The target was a translation elongation factor EFTs/EF1B dimerisation domain-containing protein from a Xanthomonadales bacterium.

Target sequence: MSRPSAPALRYREAYVHENRIGVLVEFALESEFTMRIDAFGELARQVAMQIAATDPSSLEALLEQAWLRAPERSVATHIGQVGAVLQERLEIARFIRWG

Starting nanobody, numbered sequentially along the chain: QVQLQESGGGLVQAGGSLRLSCAASGTTISENTSGWYRQAPGKERELVASIVRWIFIDYADSVKGRFTISRDNAKNTVYLQMNSLKPEDTAVYYCAVWRTGRGGTPEQYVYWGQGTQVTVSS

The predicted pose of the binder on its target:
């Protein structure tokens, strides 16, 4: 059975491409230690870049997109795989894109 | 209505070069993210190089310094120049266009070409 509540901690990643596209994405996670791990930081940046590149209309649309670097899997699946490696429950809480 | 027409693949010896082309219709390359992907037998399709809408370019680490992605907006065509080819570059290469907007399954956000075989002999 999946749990209904989201993890309590928040991490925010910002990405601005040449003053033309701005992205702010917020992750939910359970451990402050994960915030310092290079693999999580790289995931956060890659998700922000995916949002900038593909302009998803909603969180649901983003999660269903093919992952840009490995399109055989969805964004949701990729986040789950990274979470499994880090032994962390990772979710995207929200995002916004200007561009 | 989006159609991607690839060309330029073939057989080449290690150390050689090939240039792949992908002519697009039904979409404007300069307004979308486009790129090249490859798939070797038994492996997942992986990004080789992409151009995000404006000028952002991303390369797989394994091809940096050897491959160059470019585009000709007037011809609505994206290119992949492949130099110093190695046997491990052998794969089917796919052109892809990531439409902005929306609202469908992942397949509806990404349009693929038919693929072109690149084979690098040692």
């Amino acid at each position: 059975m999946s749990r209904p509540s989201a993890p309590a901690l928040r991490y925010r990643e910002a990405y601005v491409h040449e003053n033309r596209i701005g992205v702010l994405v917020e992750f939910a996670l359970e451990s402050e230690f994960t915030m310092r791990i290079d693999a999580f930081g790289e995931l956060a940046r890659q998700v922000a870049m995916q949002i900038a590149a593909t302009d998803p209309s909603s969180l649901e649309a983003l999660l269903e997109q093919a992952w840009l670097r490995a399109p055989e899997r969805s964004v949701a699946t990729h986040i789950g795989q990274v979470g499994a490696v880090l032994q962390e429950r990772l979710e995207i809480a929200r995002f916004i894109r200007w561009g | 209505q989006v159609q991607l027409q690839e060309s330029g693949g073939g057989l080449v010896q290690a150390g050689g070069s090939l240039r792949l082309s992908c002519a697009a219709s039904g979409t404007t390359i300069s307004e979308n993210t486009s790129g090249w992907y490859r798939q070797a037998p038994g492996k997942e399709r992986e990004l080789v190089a992409s151009i995000v809408r404006w000028i952002f370019i991303d390369y797989a680490d394994s091809v940096k310094g050897r491959f160059t992605i470019s585009r000709d907006n007037a011809k609505n065509t994206v290119y992949l120049q492949m130099n110093s080819l190695k046997p491990e570059d052998t794969a089917v290469y796919y052109c892809a266009v990531w439409r902005t907007g929306r609202g469908g399954t992942p397949e509806q956000y990404v349009y693929w070409g038919q693929g072109t075989q690149v084979t690098v002999s040692s």

Nothing was tested at the bench, so all structures and all effects on binding are a model's predictions.

The variant p.Gly101Ser, in the binder's CDR3, was predicted to be harmless but no better than the starting design, which served as the reference. Gly101 had made no lasting contact with the target, so there was no evident interaction to lose. The serine variant could not be placed reliably on the target, leaving the role of the added hydroxyl unknown. The change was not kept.

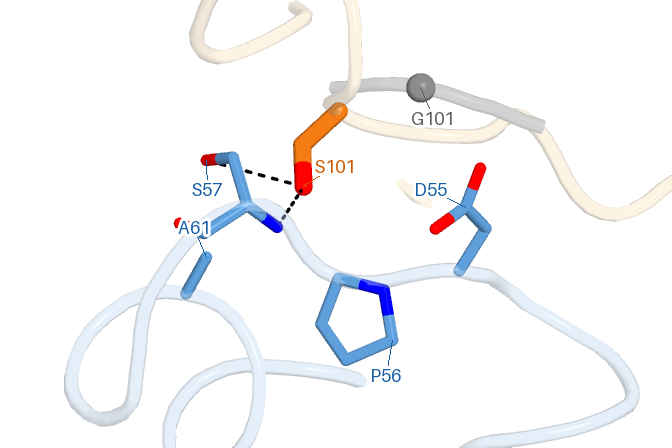
The change p.Gly101Ser near target Asp55, Pro56, Ser57 and Ala61, with the old side chain in gray, the new one in orange and target residues in blue. Throughout, dashed lines are the polar contacts of just the one model drawn; the discussion ignores those that don't recur across predictions.

In CDR2, p.Asp58Arg was predicted to destabilize the complex. Binder Asp58 had formed a salt bridge with Arg69, in a target loop. Reversing the charge would remove that attraction and bring two positive groups together, a likely reason for the loss, although the variant's binding mode was too uncertain to confirm it. Aspartate stayed.

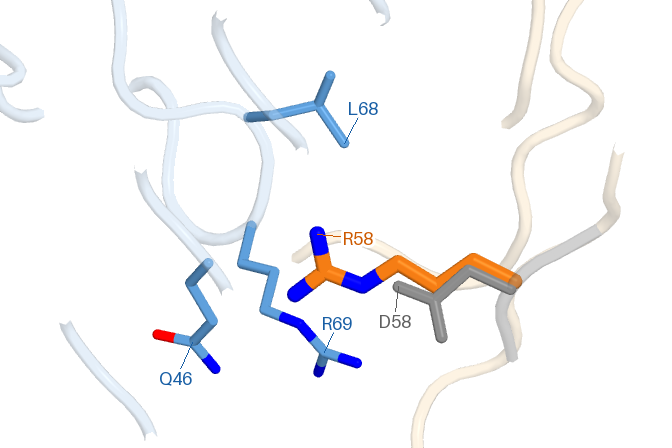
The change p.Asp58Arg, overlaid on the reference pose, with target Gln46, Leu68 and Arg69.

The calculation was indifferent to p.Arg53Lys, also in CDR2. Binder Arg53 had sat close to the similarly charged target Arg97, whereas the lysine only grazed target Ala53. Lysine is still positive and gained no substantial contact, which may be why moving away from Arg97 brought no clear benefit. The reference was unchanged.

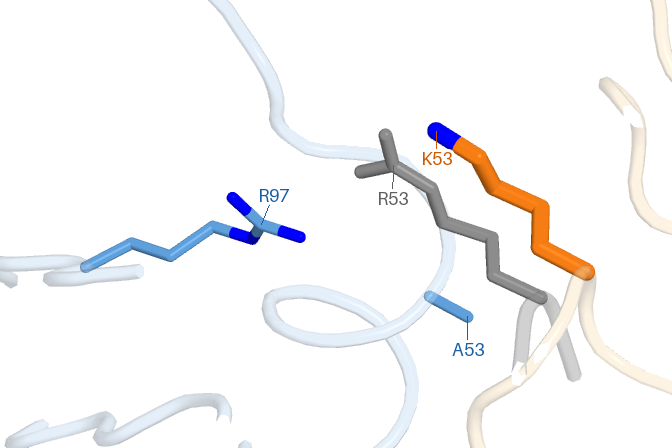
The change p.Arg53Lys with target Ala53 and Arg97.

The CDR3 pair p.Thr100Tyr/p.Gly103Leu gave a predicted loss and was dropped. Binder Thr100 had lightly brushed target Thr54 and Asp55, while Gly103 had no persistent partner. The variant yielded no trustworthy pose. Tyrosine may have been too large for its site, or leucine may have restricted a loop that needed glycine's flexibility, but the two effects could not be separated.

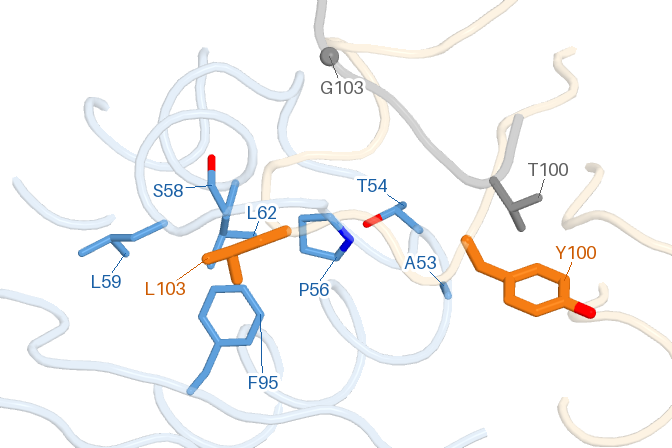
The changes p.Thr100Tyr/p.Gly103Leu, overlaid on the reference pose, with target residues including Ala53, Thr54, Pro56 and Leu62.

The variant p.Val52Thr/p.Gly101Leu, spanning CDR2 and CDR3, was disfavored by the calculation. Binder Val52 had rested against Ala53 in a target helix, and Gly101 had been free of stable contacts. Threonine has nearly the shape of valine but replaces a methyl with a hydroxyl, which could be costly against a nonpolar surface. With the docking uncertain and leucine added alongside, that remained a conjecture. Neither change was retained.

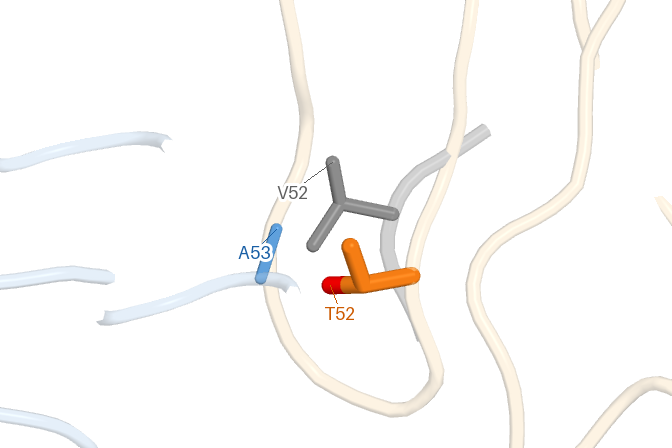
The p.Val52Thr change with target Ala53.

With p.Asp58Glu in CDR2, predicted stability was essentially unchanged. Glutamate preserves the negative charge with which binder Asp58 had engaged target Arg69, on a side chain one carbon longer. The modelled arrangement was too doubtful to show whether the salt bridge survived. Still, set beside the arginine variant, the result suggested that charge mattered more here than exact length. The starting design remained the reference.

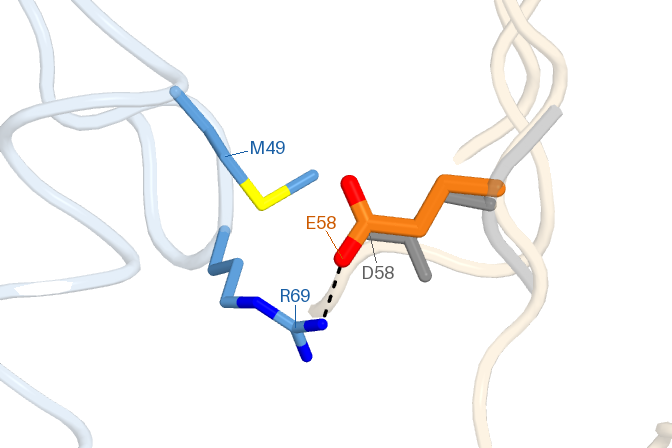
The change p.Asp58Glu with target Met49 and Arg69.

The CDR3 pair p.Thr100Val/p.Tyr109Lys was predicted to stabilize the complex and became the new reference. Where binder Thr100 had only skimmed target Thr54 and Asp55, valine nestled against Thr54 and Gln65. Tyr109 had previously leaned on that glutamine, and the lysine replacing it found no regular partner. Exchanging threonine's hydroxyl for a methyl plausibly suited the nonpolar parts of these target side chains, though neither change was tried alone.

The nanobody also settled into a different position. Binder Val52 now reached target Leu68, Phe56 reached target Ala53, and Trp98 reached target Pro71. Binder Thr33 gave up its hydrogen bond to the backbone of target Ala53, Trp54 left target Arg20, and binder Arg53 no longer faced the like charge of target Arg97. The predicted gain may therefore have reflected the whole rearrangement.

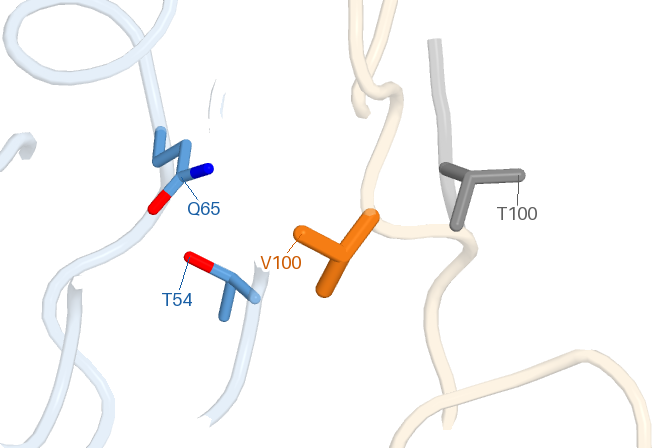
The p.Thr100Val change with target Thr54 and Gln65, the earlier binder being overlaid on the variant's pose.

The change p.Pro106Arg, in CDR3, was predicted to be neutral. Both proline and arginine made only glancing contact with Glu64 in a target helix, and no salt bridge appeared despite the opposite charges. Binder Arg102 picked up contact with target Ser57, without a clear overall benefit. Placing a complementary charge nearby was apparently not enough, and proline stayed.

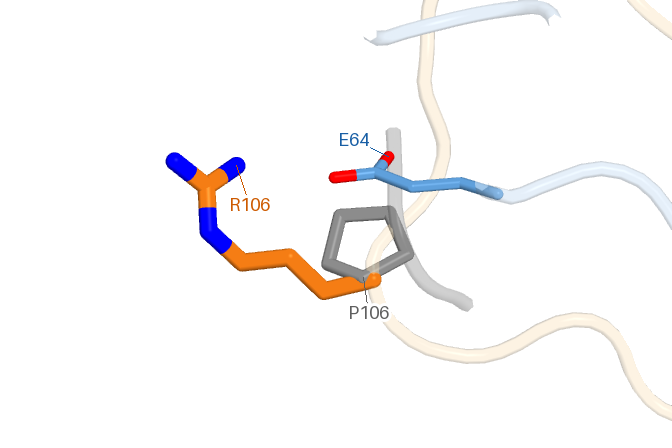
The change p.Pro106Arg with target Glu64.

A predicted loss followed p.Phe56Leu/p.Pro106Leu, in CDR2 and CDR3 respectively. The ring of binder Phe56 had spanned target Tyr15, His17, Met49 and Ala53, but the smaller leucine retained only Met49 and Ala53. Leu106 stayed at the fringe of target Glu64, as proline had, and binder Arg102 again gained contact with target Ser57. Reduced coverage at position 56 might have contributed, but so might removing proline's constraint on CDR3. The pair was set aside.

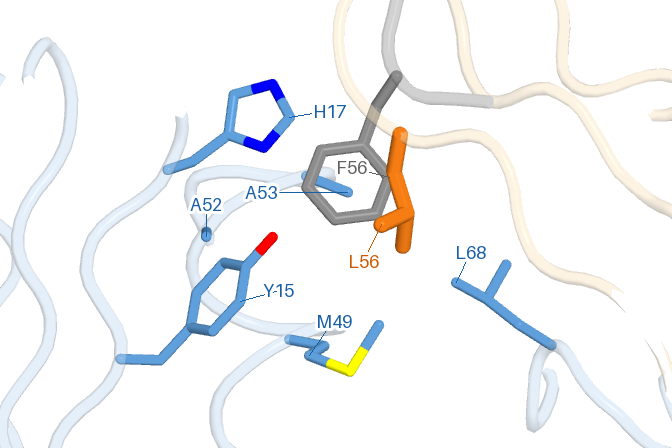
The p.Phe56Leu change with target residues including Tyr15, His17, Met49 and Ala53.

The variant p.Phe56Tyr/p.Val110His was predicted to be very harmful and was not carried forward. Binder Phe56 had covered the patch around target His17 and Met49, and Val110, in CDR3, had lain against target Pro71. Both changes put polar groups where purely hydrocarbon side chains had met the target, and burying such groups without hydrogen-bond partners is costly. No dependable pose emerged to test that explanation or to show which change mattered more.

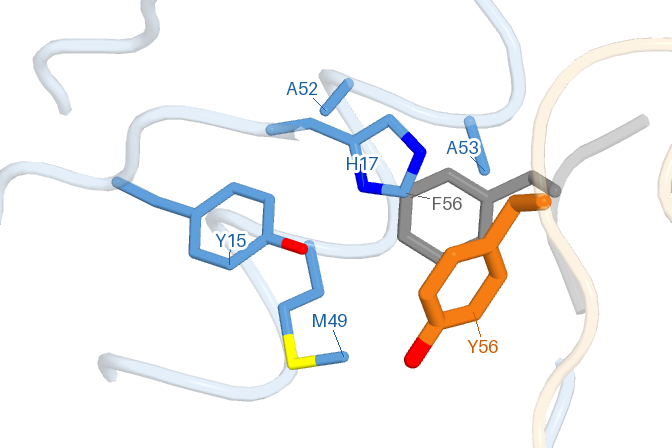
The p.Phe56Tyr change, overlaid on the reference pose, with target Tyr15, His17, Met49, Ala52 and Ala53.

The calculation disfavored p.Thr105Val/p.Val110Ile, both in CDR3. Binder position 105 lost its faint contact with target Glu64, while Ile110 kept target Pro71 and extended to Ala66. A salt bridge also formed between binder Glu44 and target Arg73. However, the backbone of binder Arg102 lost its hydrogen bonding to target Ser57. Backbone hydrogen bonds demand precise geometry, so a small disturbance of the loop may have outweighed the added contacts. The reference stood.

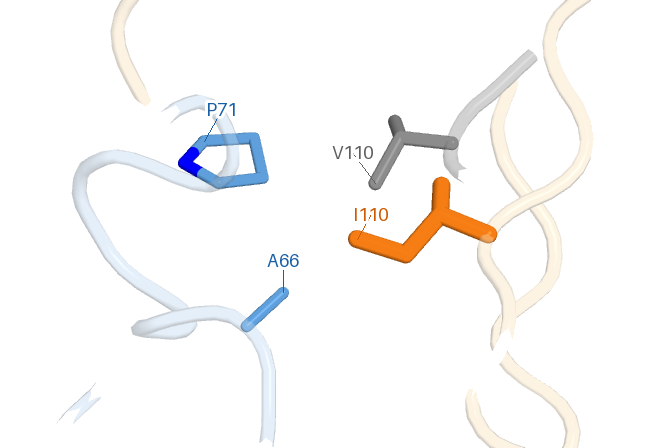
The p.Val110Ile change with target Ala66 and Pro71.

On its own, p.Trp98Phe in CDR3 produced a predicted gain and was adopted into the reference. Tryptophan and phenylalanine both lay against Ala66, Leu68 and Pro71, a nonpolar patch on a target loop. Since the partners were the same, the contacts alone did not explain the improvement. The smaller ring, which lacks tryptophan's polar NH, may simply have fitted the patch more comfortably.

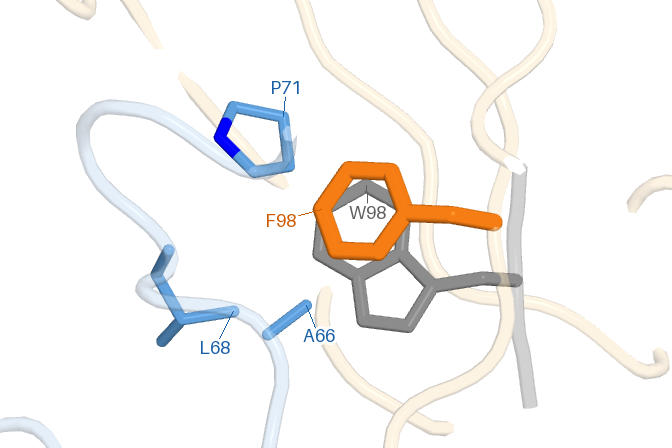
The change p.Trp98Phe with target Ala66, Leu68 and Pro71.

At the same position, p.Phe98Ala was predicted to destabilize the complex severely. The binder's phenyl ring had bridged target Ala66, Leu68 and Pro71, a span that alanine's methyl could hardly cover, and the variant could not be docked with any certainty. This single change suggested that the ring was a major anchor and that smaller was not necessarily better. Phe98 was retained.

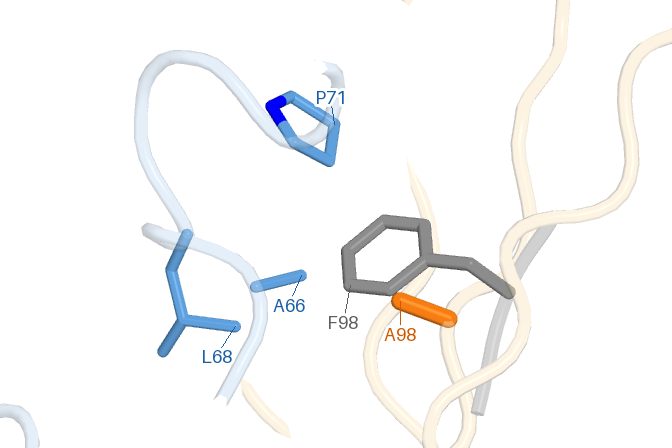
The change p.Phe98Ala with target Ala66, Leu68 and Pro71.

The CDR3 variant p.Phe98Trp/p.Gly101Glu/p.Arg102His was predicted to be harmful. Tryptophan touched the same patch as phenylalanine but undid the earlier gain's only change. In the reference, the backbone of binder Gly101 had hydrogen-bonded to target Gln65, a residue that Glu101 merely brushed.

Binder Arg102 had lain along target Asp55, forming a salt bridge with its side chain and hydrogen bonding to its backbone, while its own backbone bonded to target Ser57. Histidine, shorter and mostly uncharged, maintained none of this. Losing that network was a plausible cause, though all three changes may have contributed, and none was kept.

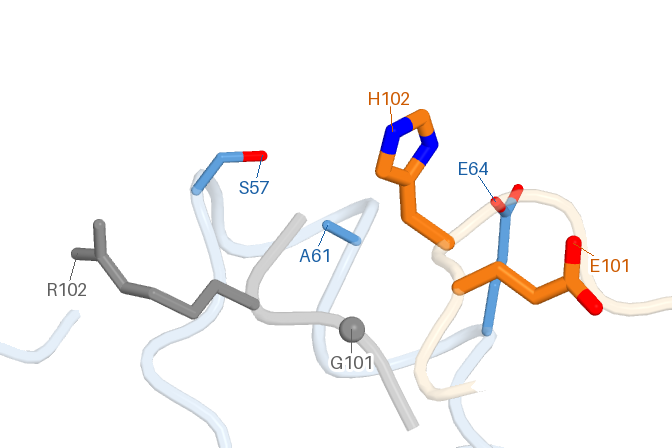
The changes p.Gly101Glu/p.Arg102His with target Ser57, Ala61 and Glu64, the reference binder being overlaid on the variant's pose.

For p.Phe98Tyr, the result was a predicted loss. The binder's tyrosine still met target Ala66, Leu68 and Pro71, so no missing contact accounted for it. Its hydroxyl may have crowded the site or lost water without finding a new partner. Together with the tryptophan and alanine results, this pointed to a preference for a plain ring of intermediate size, and phenylalanine stayed.

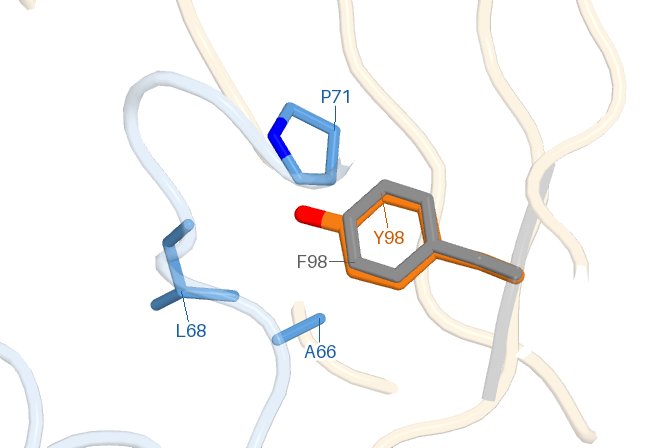
The change p.Phe98Tyr with target Ala66, Leu68 and Pro71.

The CDR3 pair p.Val100Gly/p.Gly104Asp was strongly disfavored by the calculation. Glycine lost the contacts that binder Val100 had made with target Thr54 and Gln65. Gly104 had passed close to target Ala61 and Glu64, but the aspartate held no contact, possibly because Glu64 repelled it.

The binder moved as well, with Val52 leaving target Leu68 and Phe56 trading target Ala52 and Ala53 for Met49. Binder Arg53 gained a hydrogen bond to the backbone of target Ala53, and binder Gln108 met target Gln65, but these evidently did not compensate. Either change could have driven the rearrangement, and both were discarded.

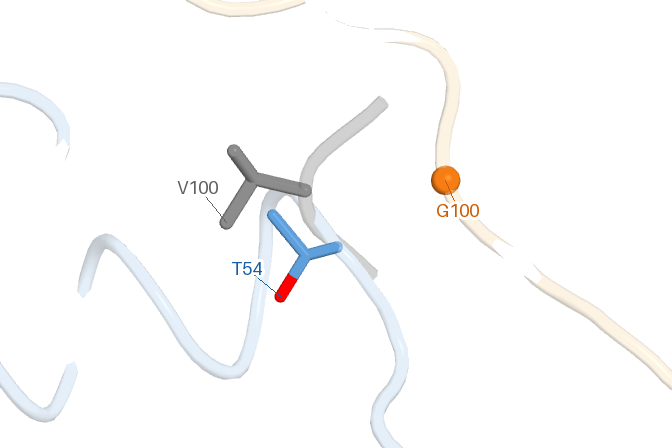
The p.Val100Gly change with target Thr54, the reference binder being overlaid on the variant's pose.

The variant p.Phe56Ile/p.Gly101Ser/p.Thr105Ser, spanning CDR2 and CDR3, was predicted to be helpful and became the reference. Binder Phe56 had been touching target His17, Ile21, Ala52 and Ala53, whereas isoleucine only grazed His17. Ser101 preserved the backbone hydrogen bond to target Gln65, and Ser105 remained marginally in touch with target Glu64. The contacts thus offered no explanation for the gain. Serine at 101 had been neutral in the starting design, but that was a different setting, so no one change could be credited. The result did suggest that broad aromatic contact at position 56 was dispensable.

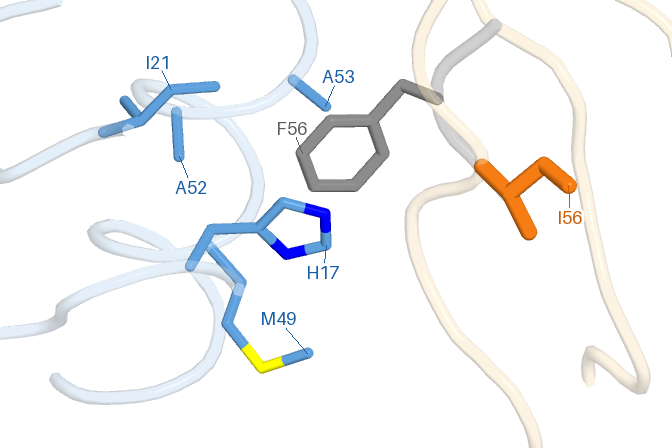
The p.Phe56Ile change with target His17, Ile21, Met49, Ala52 and Ala53.

This variant was the best design overall, carrying p.Phe56Ile/p.Trp98Phe/p.Thr100Val/p.Gly101Ser/p.Thr105Ser/p.Tyr109Lys. The calculation favored it by a wide margin over the start, with moderate confidence in the modelled interface.

Final nanobody sequence: QVQLQESGGGLVQAGGSLRLSCAASGTTISENTSGWYRQAPGKERELVASIVRWIIIDYADSVKGRFTISRDNAKNTVYLQMNSLKPEDTAVYYCAVFRVSRGGSPEQKVYWGQGTQVTVSS

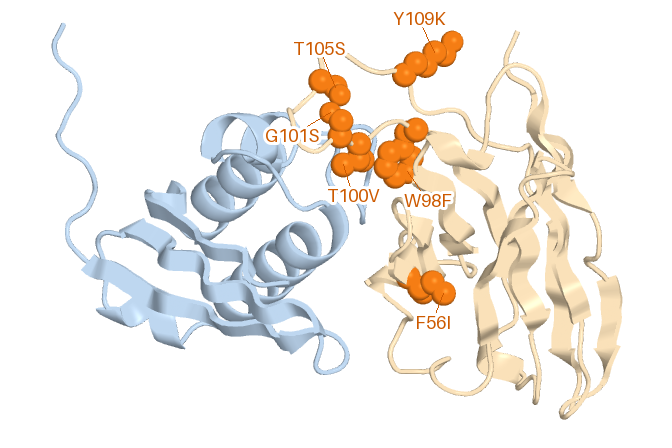
The whole final complex, with the target in pale blue, the binder in pale orange and side chains that differ from the start as orange spheres.

Taken together, the predictions favored a binder that covered the target's Ala66, Leu68 and Pro71 with nonpolar side chains. The clearest preference was for phenylalanine at binder position 98, ahead of tryptophan or tyrosine and far ahead of alanine. Binder Val110 and framework Tyr37 and Trp112 surrounded target Pro71, with Tyr37 hydrogen bonding to the backbone of target Leu68 and Trp112 to target Glu72. Compact nonpolar residues appeared to suit the neighboring surface: binder Val52 against target Ala53, Thr54 and Leu68, and binder Val100 against target Thr54 and Gln65.

Around this core, the favored designs had an acidic residue at binder position 58 for target Arg69, which framework Leu47 also contacted, and arginine at 102 for target Asp55. They also kept a CDR3 backbone able to hydrogen bond to target Gln65 and Ser57, with glycine or serine at 101. The predictions argued against a positive charge at 58 and, less firmly because the changes came in combination, against tyrosine or glycine at 100, added polar groups at 56 and 110, an acid at 104, and anything that loosened the hold of binder Arg102.